Researcher: The target is a DUF2267 domain-containing protein from Sphingomonadales.

Target sequence: MVGNRSRTYRLHLSSEGTDLFLACHYRLARIARSFIPYGATLSVALLLMGSVDTDELVAELTMPSLKKLVGNEEHYVGASAQLKPFAGAILERIAASDHIDARPTVAKLHVAAIAIMAASEDRALARAFQRLSGAFQQG

Starting nanobody, numbered sequentially: QVQLVESGGGLVQPRGSLRLSCAASGFTSSILYMSWYRQAPGKEREMVSTIVITSSFKNYSDSVKGRFTISRDNAKNTVYLHMNSLKPEDTAVYYCNAFTLPESPWGQGTQVTVSS

Predicted starting complex, target first:
């Protein structure tokens, strides 16, 4: 069994979604004081989303305006293979709530995570970044 | 020139309410999110609330959740902070911030004083 391997994640973003992702990446890179991989930004975004109460997360995922961050720009980032089952667990928590008519697409989940990260303060980003090696080995 | 114009600060009694406004102008790049921060004497500047402009996602610090509400004008780059159930601990200079990719300017701040 392959442990903490990397895999590629595909993002489907509008230009607004791409700009928001880049804003998150910029902030995280400044906190880290280094050139970080783009996959670290997606990983922090998903970690932060995993900590959001289910009711708040369903509210974000059901906002019609969220789709404005989804679009036709395809971007590929490398991150821990464990990020996929982590995102899957979030989807299962949402499905169990019965407050959502349809299972959100992975694309919607990604942009919700990016929006949550953008609205989070720097110390939350810093704490999530330090957790990356413990939560998702990058090796 | 890029400008953030804050208004609505003042002196208020405990349990009172205020509405702060921040109007953004002069931006050539899209504003991605707007935030309110505050700084009390002798303390570090702290986030109060942020709204992501495109998705309208809103976040609040724990100290203000349930008491403060951030909102925006649909047609303008203007955000409001509706402050209810004010406490002396809310006394601070409140700063508006707008984030674009090339820059993240701050307003000059507006004083909120909650006195007993």

Modeller: All structures and effects on binding here come from computation, not from experiment.

Researcher: What happens with T50I and S56N together, both in the nanobody's CDR2?

Modeller: Computed binding goes down sharply. Thr50 rests against the target's Ala119, while Ser56 only grazes its Met63 and Ser65. The variant cannot be placed reliably on the target, and either edit could be responsible. The starting design remains the current lead.

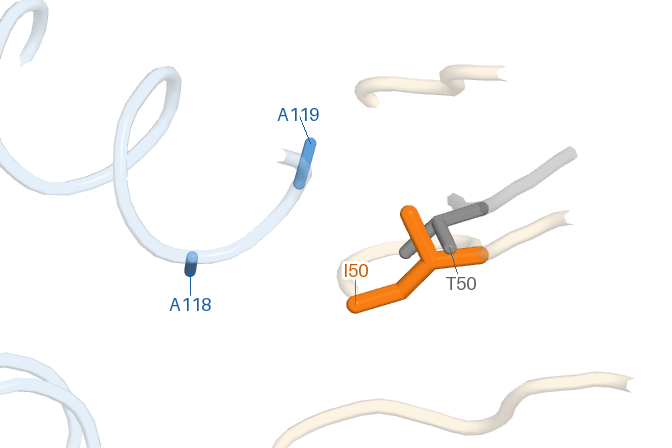
T50I beside the target's Ala118 and Ala119, with the old side chain in gray, the new one in orange and target residues in blue. Only one of the repeated predictions is pictured each time, with dashes for its possible hydrogen bonds; only those that persist from model to model count as bonds in the text.

Researcher: And V52I, also in CDR2?

Modeller: Predicted affinity falls steeply. Val52 sits against Leu20 and Ala115 on the target's helices, and with isoleucine no convincing complex emerges. Just one carbon is added, which suggests a snug hydrophobic site.

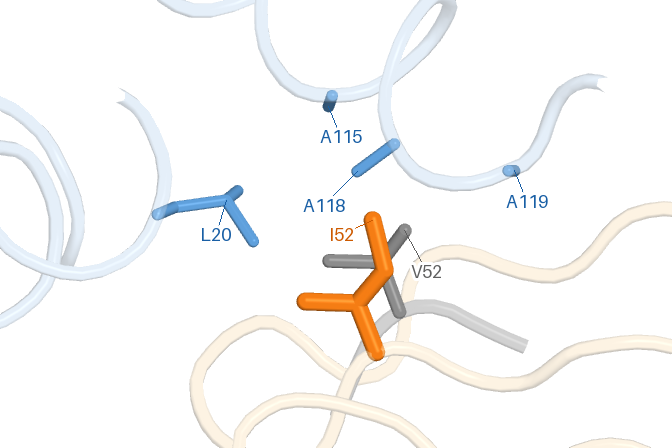
V52I with the target's Leu20, Ala115, Ala118 and Ala119.

Researcher: What about an aromatic ring at position 50, with T50F?

Modeller: It is a far poorer predicted binder, with no dependable pose. Threonine lies directly against the target's Ala119, so a phenyl ring may have too little room.

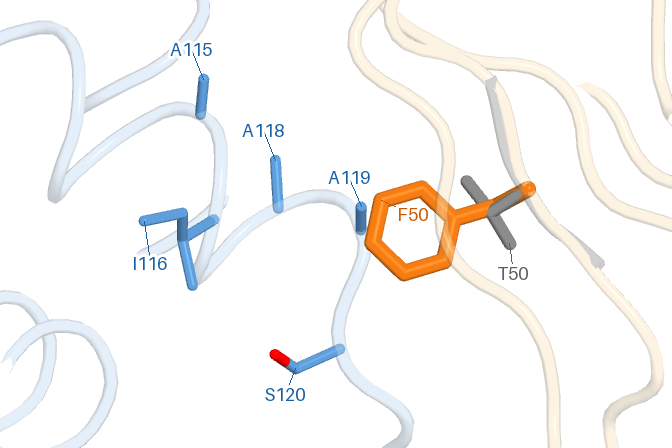
T50F laid onto the earlier design's pose, near target residues including Ala118, Ala119 and Ser120.

Researcher: How does S104R in CDR3 fare?

Modeller: Predicted affinity rises. Ser104 makes no lasting contact, whereas the longer, positively charged arginine forms a salt bridge with the target's Asp122. It also approaches the target's Arg27, a like charge, but the attraction seems to outweigh that. This variant becomes the current lead.

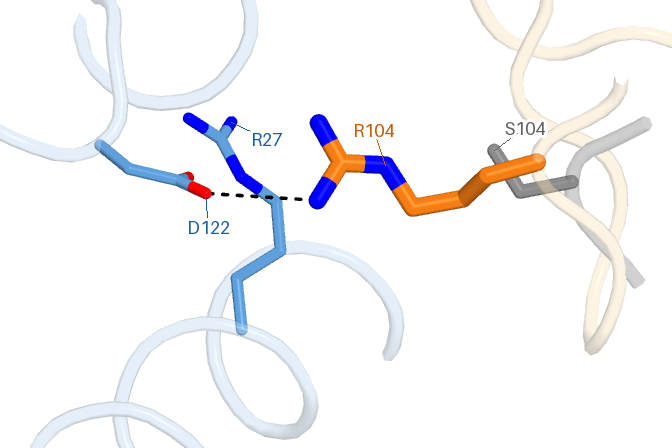
S104R with the target's Arg27 and Asp122.

Researcher: What does F57Y do in CDR2?

Modeller: Computed binding goes up. The ring keeps its packing against the target's Glu60, Ala115, Ile116 and Ala119, and a hydrogen bond to its Glu56 appears. Tyrosine probably suits this spot because it covers the hydrophobic patch while offering a hydroxyl to the acidic edge. The current lead now carries F57Y and S104R.

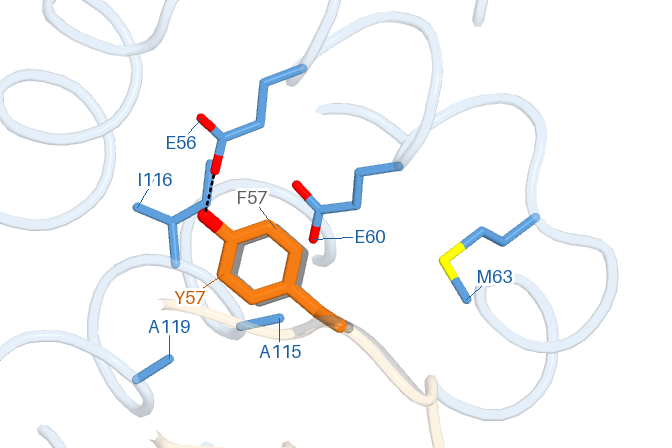
F57Y among target residues including Glu56, Glu60, Ala115, Ile116 and Ala119.

Researcher: Suppose the CDR2 edits T54I and S55G come together.

Modeller: Predicted affinity decreases. Ile54 keeps threonine's contacts with the target's Lys68 and Leu69 and also reaches Glu16. Gly55 retains the backbone hydrogen bond to the target's Ser65 but loses serine's packing on Leu66 and Leu69. That loss could be the cost, though the pair doesn't separate the two effects. Neither edit is kept.

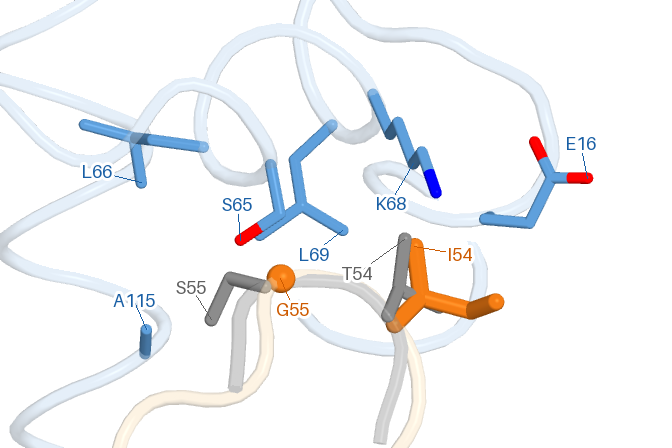
T54I and S55G with target residues including Glu16, Ser65, Leu66, Lys68 and Leu69.

Researcher: What about Y33W in CDR1 with P102A in CDR3?

Modeller: This is a better predicted binder. Tyr33 hydrogen-bonds to the target's Arg27 and touches Ala118. Trp33 gives up that bond but spreads across Leu20, Ala23, Arg27 and Ala118. Neither proline nor alanine at the nanobody's position 102 makes a steady contact. Meanwhile its Arg104 settles against the target's Tyr26 and is no longer close to Arg27. The broader indole ring is a plausible explanation, but P102A could contribute by changing the loop's flexibility. Both edits join the current lead.

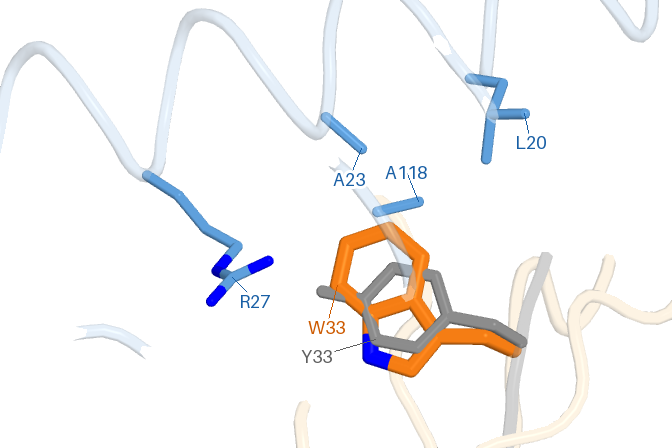
Y33W with the target's Leu20, Ala23, Arg27 and Ala118.

Researcher: And Y57F combined with R104N?

Modeller: Computed binding goes down. Phe57 preserves the ring packing but cannot hydrogen-bond to the target's Glu56. Arg104, whose steady contact in the current lead is the target's Tyr26, becomes a shorter asparagine with no regular partner. Both losses may matter, so Tyr57 and Arg104 stay.

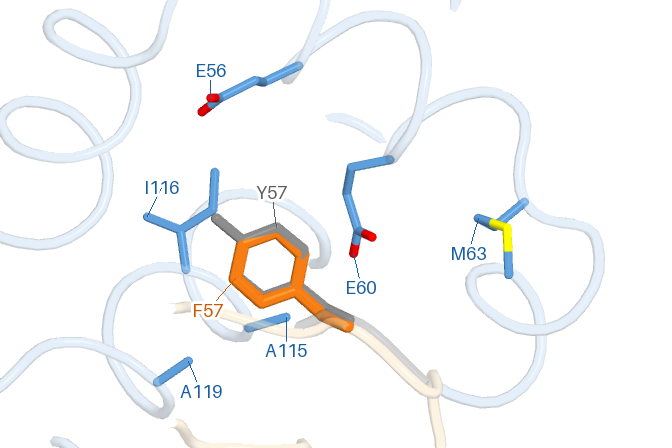
Y57F among target residues including Glu56, Glu60, Ala115, Ile116 and Ala119.

Researcher: How does position 52 take proline, in V52P?

Modeller: The edit is predicted to be severely damaging. Pro52 touches the target's Ala119 in place of Leu20 and Ala115, and the CDR2 contacts rearrange. The nanobody's Ser55 loses its packing on the target's Leu66 and Leu69, and Thr54 takes over its backbone hydrogen bond to Ser65. The nanobody's Ser55 and Ser56 both gain hydrogen bonds to the target's Glu60, but these apparently cannot make up for the lost hydrophobic fit.

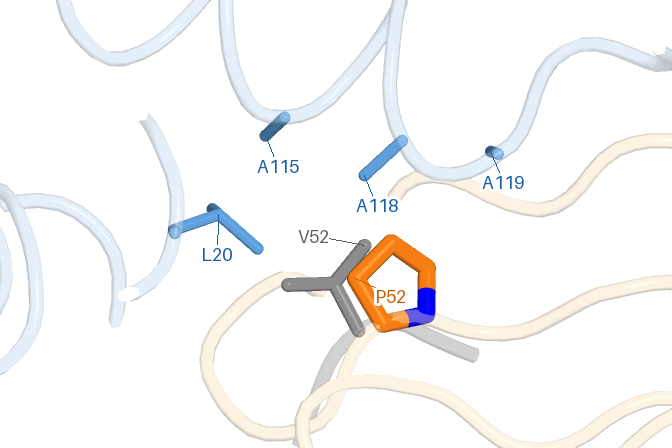
V52P with the target's Leu20, Ala115, Ala118 and Ala119.

Researcher: What if position 57 becomes acidic, with Y57D?

Modeller: Predicted affinity decreases greatly, and the model finds no trustworthy binding arrangement. Aspartate removes the ring that covers the target's Ala115, Ile116 and Ala119. It would also put a negative charge near the target's Glu56 and Glu60, probably adding repulsion.

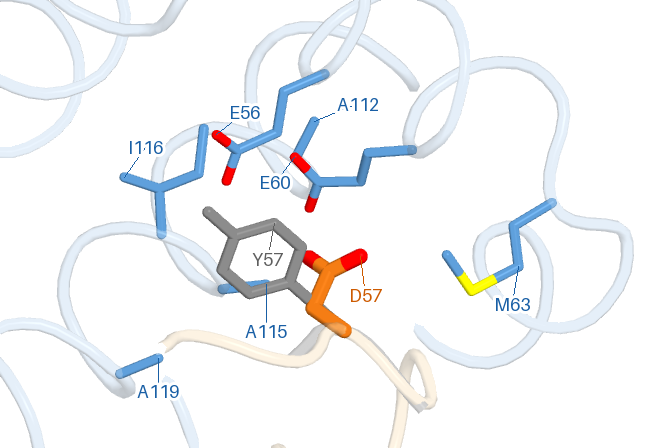
Y57D laid onto the earlier design's pose, near target residues including Glu56, Glu60, Ala115 and Ile116.

Researcher: And arginine at position 55, with S55R?

Modeller: Computed binding goes down a long way. Ser55 tucks against the target's Leu66 and Leu69 while its backbone bonds to Ser65. The variant's placement is uncertain, but a long, charged side chain is likely a poor match for that small space beside the leucines.

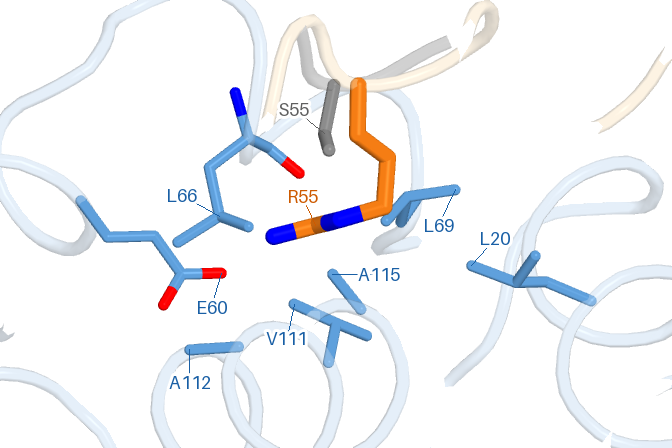
S55R laid onto the earlier design's pose, near target residues including Leu20, Glu60, Leu66 and Leu69.

Researcher: What does S55G do by itself?

Modeller: It makes a much poorer predicted binder. Gly55 only brushes the target's Met63 and Ser65, losing both the backbone hydrogen bond and the leucine packing. Farther away, the nanobody's Phe99 loses contact with the target's Arg27. Serine may help seat the loop. With T54I, on an earlier lead, glycine keeps the hydrogen bond and the setback is smaller, so lost leucine packing is the common feature.

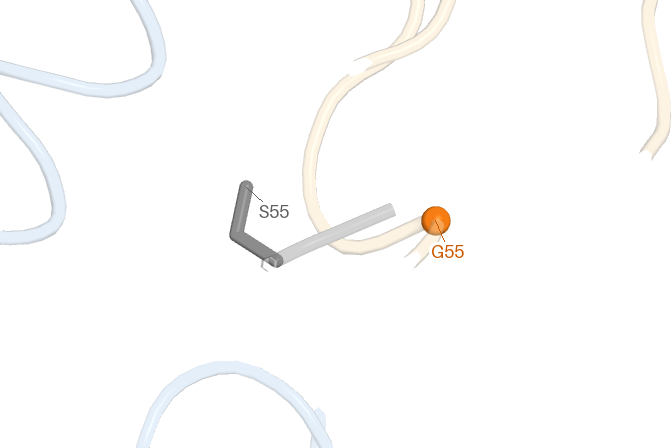
S55G with the old binder laid onto the new pose, where no target residue is close enough to be drawn.

Researcher: What about its neighbour, with S56R?

Modeller: Predicted affinity falls heavily, and no reliable complex is found. Ser56 merely skims the target's Met63 and Ser65, so its contacts don't explain the result. A lightly touching position is not necessarily free to change.

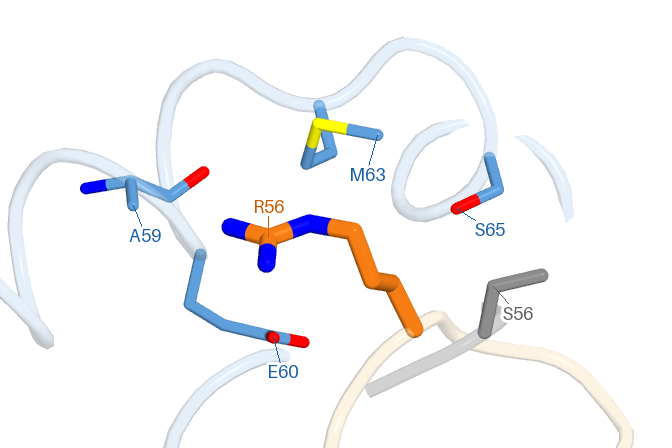
S56R with the target's Ala59, Glu60, Met63 and Ser65.

Researcher: How does V52I fare alongside T54A?

Modeller: The pair is predicted to be highly damaging. Ile52 still touches the target's Leu20 but trades Ala115 for Ala118 and Ala119. In the current lead, Thr54 lies against the target's Glu16, Lys68 and Leu69, whereas the shorter Ala54 hardly reaches Ser65, Lys68 and Leu69. V52I alone is already a large predicted setback in the starting design, so alanine's share is unclear.

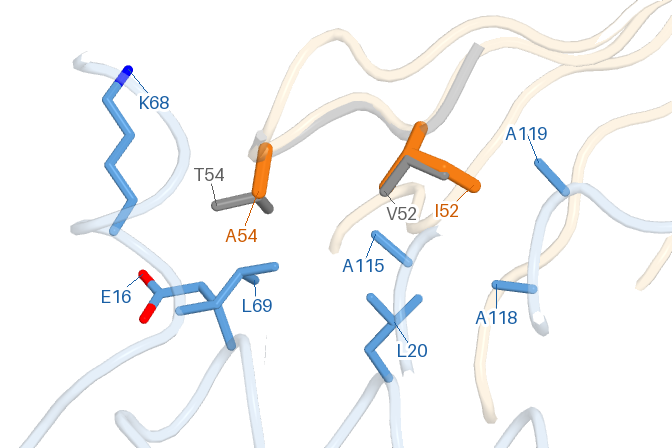
V52I and T54A with target residues including Glu16, Leu20, Lys68, Leu69 and Ala115.

Researcher: And V52T, which keeps roughly valine's shape?

Modeller: Computed binding goes down steeply, with no well-defined pose. Threonine swaps a methyl for a hydroxyl, which would face the target's nonpolar Leu20 and Ala115. Taken with isoleucine and proline, this suggests the site needs both valine's shape and its hydrophobicity.

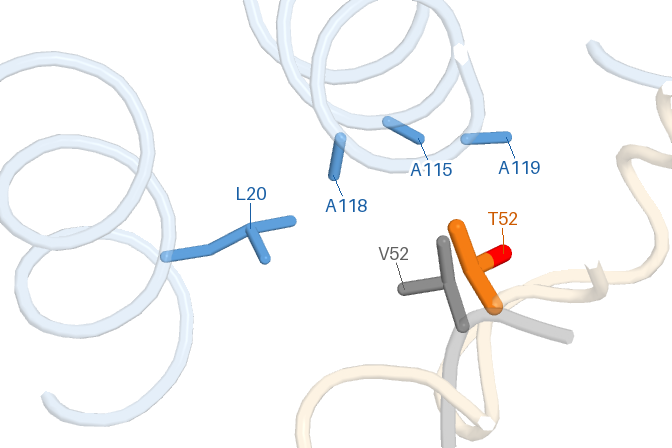
V52T with the target's Leu20, Ala115, Ala118 and Ala119.

Researcher: What happens with Y57G?

Modeller: Predicted affinity decreases drastically, and the nanobody has no convincing placement. Glycine can supply neither the side-chain hydrogen bond to the target's Glu56 nor the packing on Glu60, Ala115, Ile116 and Ala119. Since phenylalanine supports the interface while glycine and aspartate do not, the ring appears to matter more than the hydroxyl.

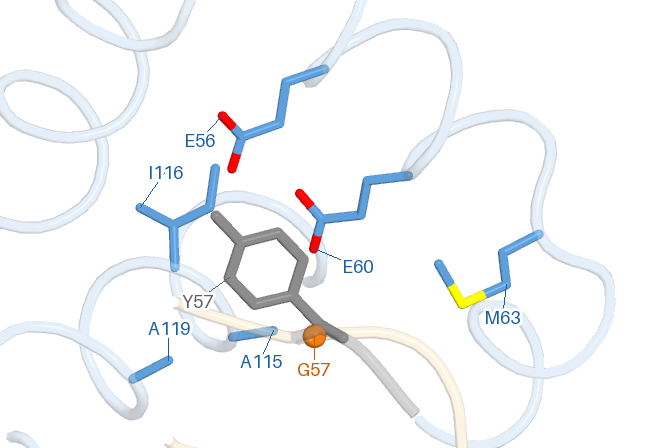
Y57G laid onto the earlier design's pose, near target residues including Glu56, Glu60, Ala115 and Ile116.

Researcher: And T50I without an accompanying edit?

Modeller: It is a far poorer predicted binder. Ile50 still meets the target's Ala119, and the nanobody's Val52 now touches it too, but Ser55 comes away from the target's Leu66 and Leu69. Extra bulk at position 50 may shift CDR2, an idea that also fits T50F and the pairing with S56N. The current lead stands.

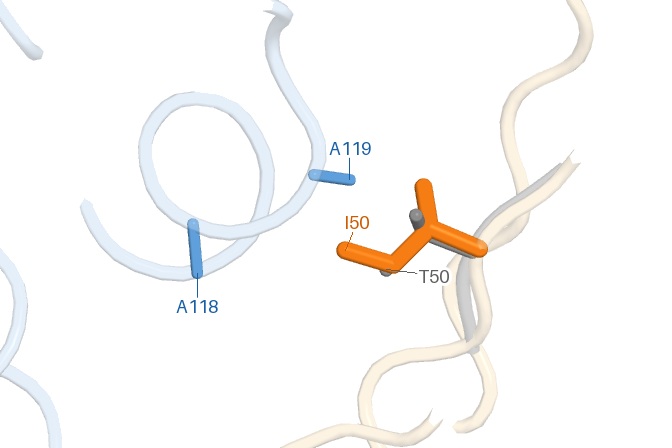
T50I with the target's Ala118 and Ala119.

Researcher: Which design is best overall?

Modeller: The one carrying Y33W, F57Y, P102A and S104R. Its predicted affinity is far above that of the start, and its interface is modelled with confidence.

Final nanobody: QVQLVESGGGLVQPRGSLRLSCAASGFTSSILWMSWYRQAPGKEREMVSTIVITSSYKNYSDSVKGRFTISRDNAKNTVYLHMNSLKPEDTAVYYCNAFTLAERPWGQGTQVTVSS

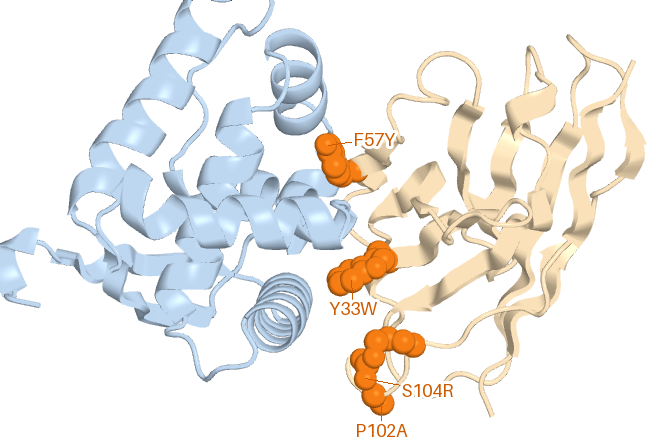
The whole final complex, with the target in pale blue, the nanobody in pale orange and the side chains that differ from the start as orange spheres.

Researcher: So what does this target want from a binder?

Modeller: The predictions favor a closely fitted CDR2 on a mostly helical surface. That means a compact threonine at 50 against the target's Ala119, valine at 52 against Leu20 and Ala115, and serine at 55 against Leu66 and Leu69, with its backbone bonded to Ser65. Position 57 needs an aromatic ring, preferably tyrosine to reach the target's Glu56. Thr54 and Ser56 are best retained, although position 54 never changes alone.

Outside CDR2, they favor arginine at 104, which ends up against the target's Tyr26. They also favor tryptophan at 33 across the target's Leu20, Ala23, Arg27 and Ala118, though its benefit is only seen together with P102A. The nanobody's Leu32, Met47, Asn59, Phe99 and Leu101 complete the interface, with no alternatives explored.

The changes to avoid are added bulk at 50, 52, 55 or 56, a polar group or proline at 52, glycine at 55, and loss of the ring at 57. The predicted gains come with added reach at the edge of the site or broader coverage beside CDR2, while the small CDR2 residues stay as they are.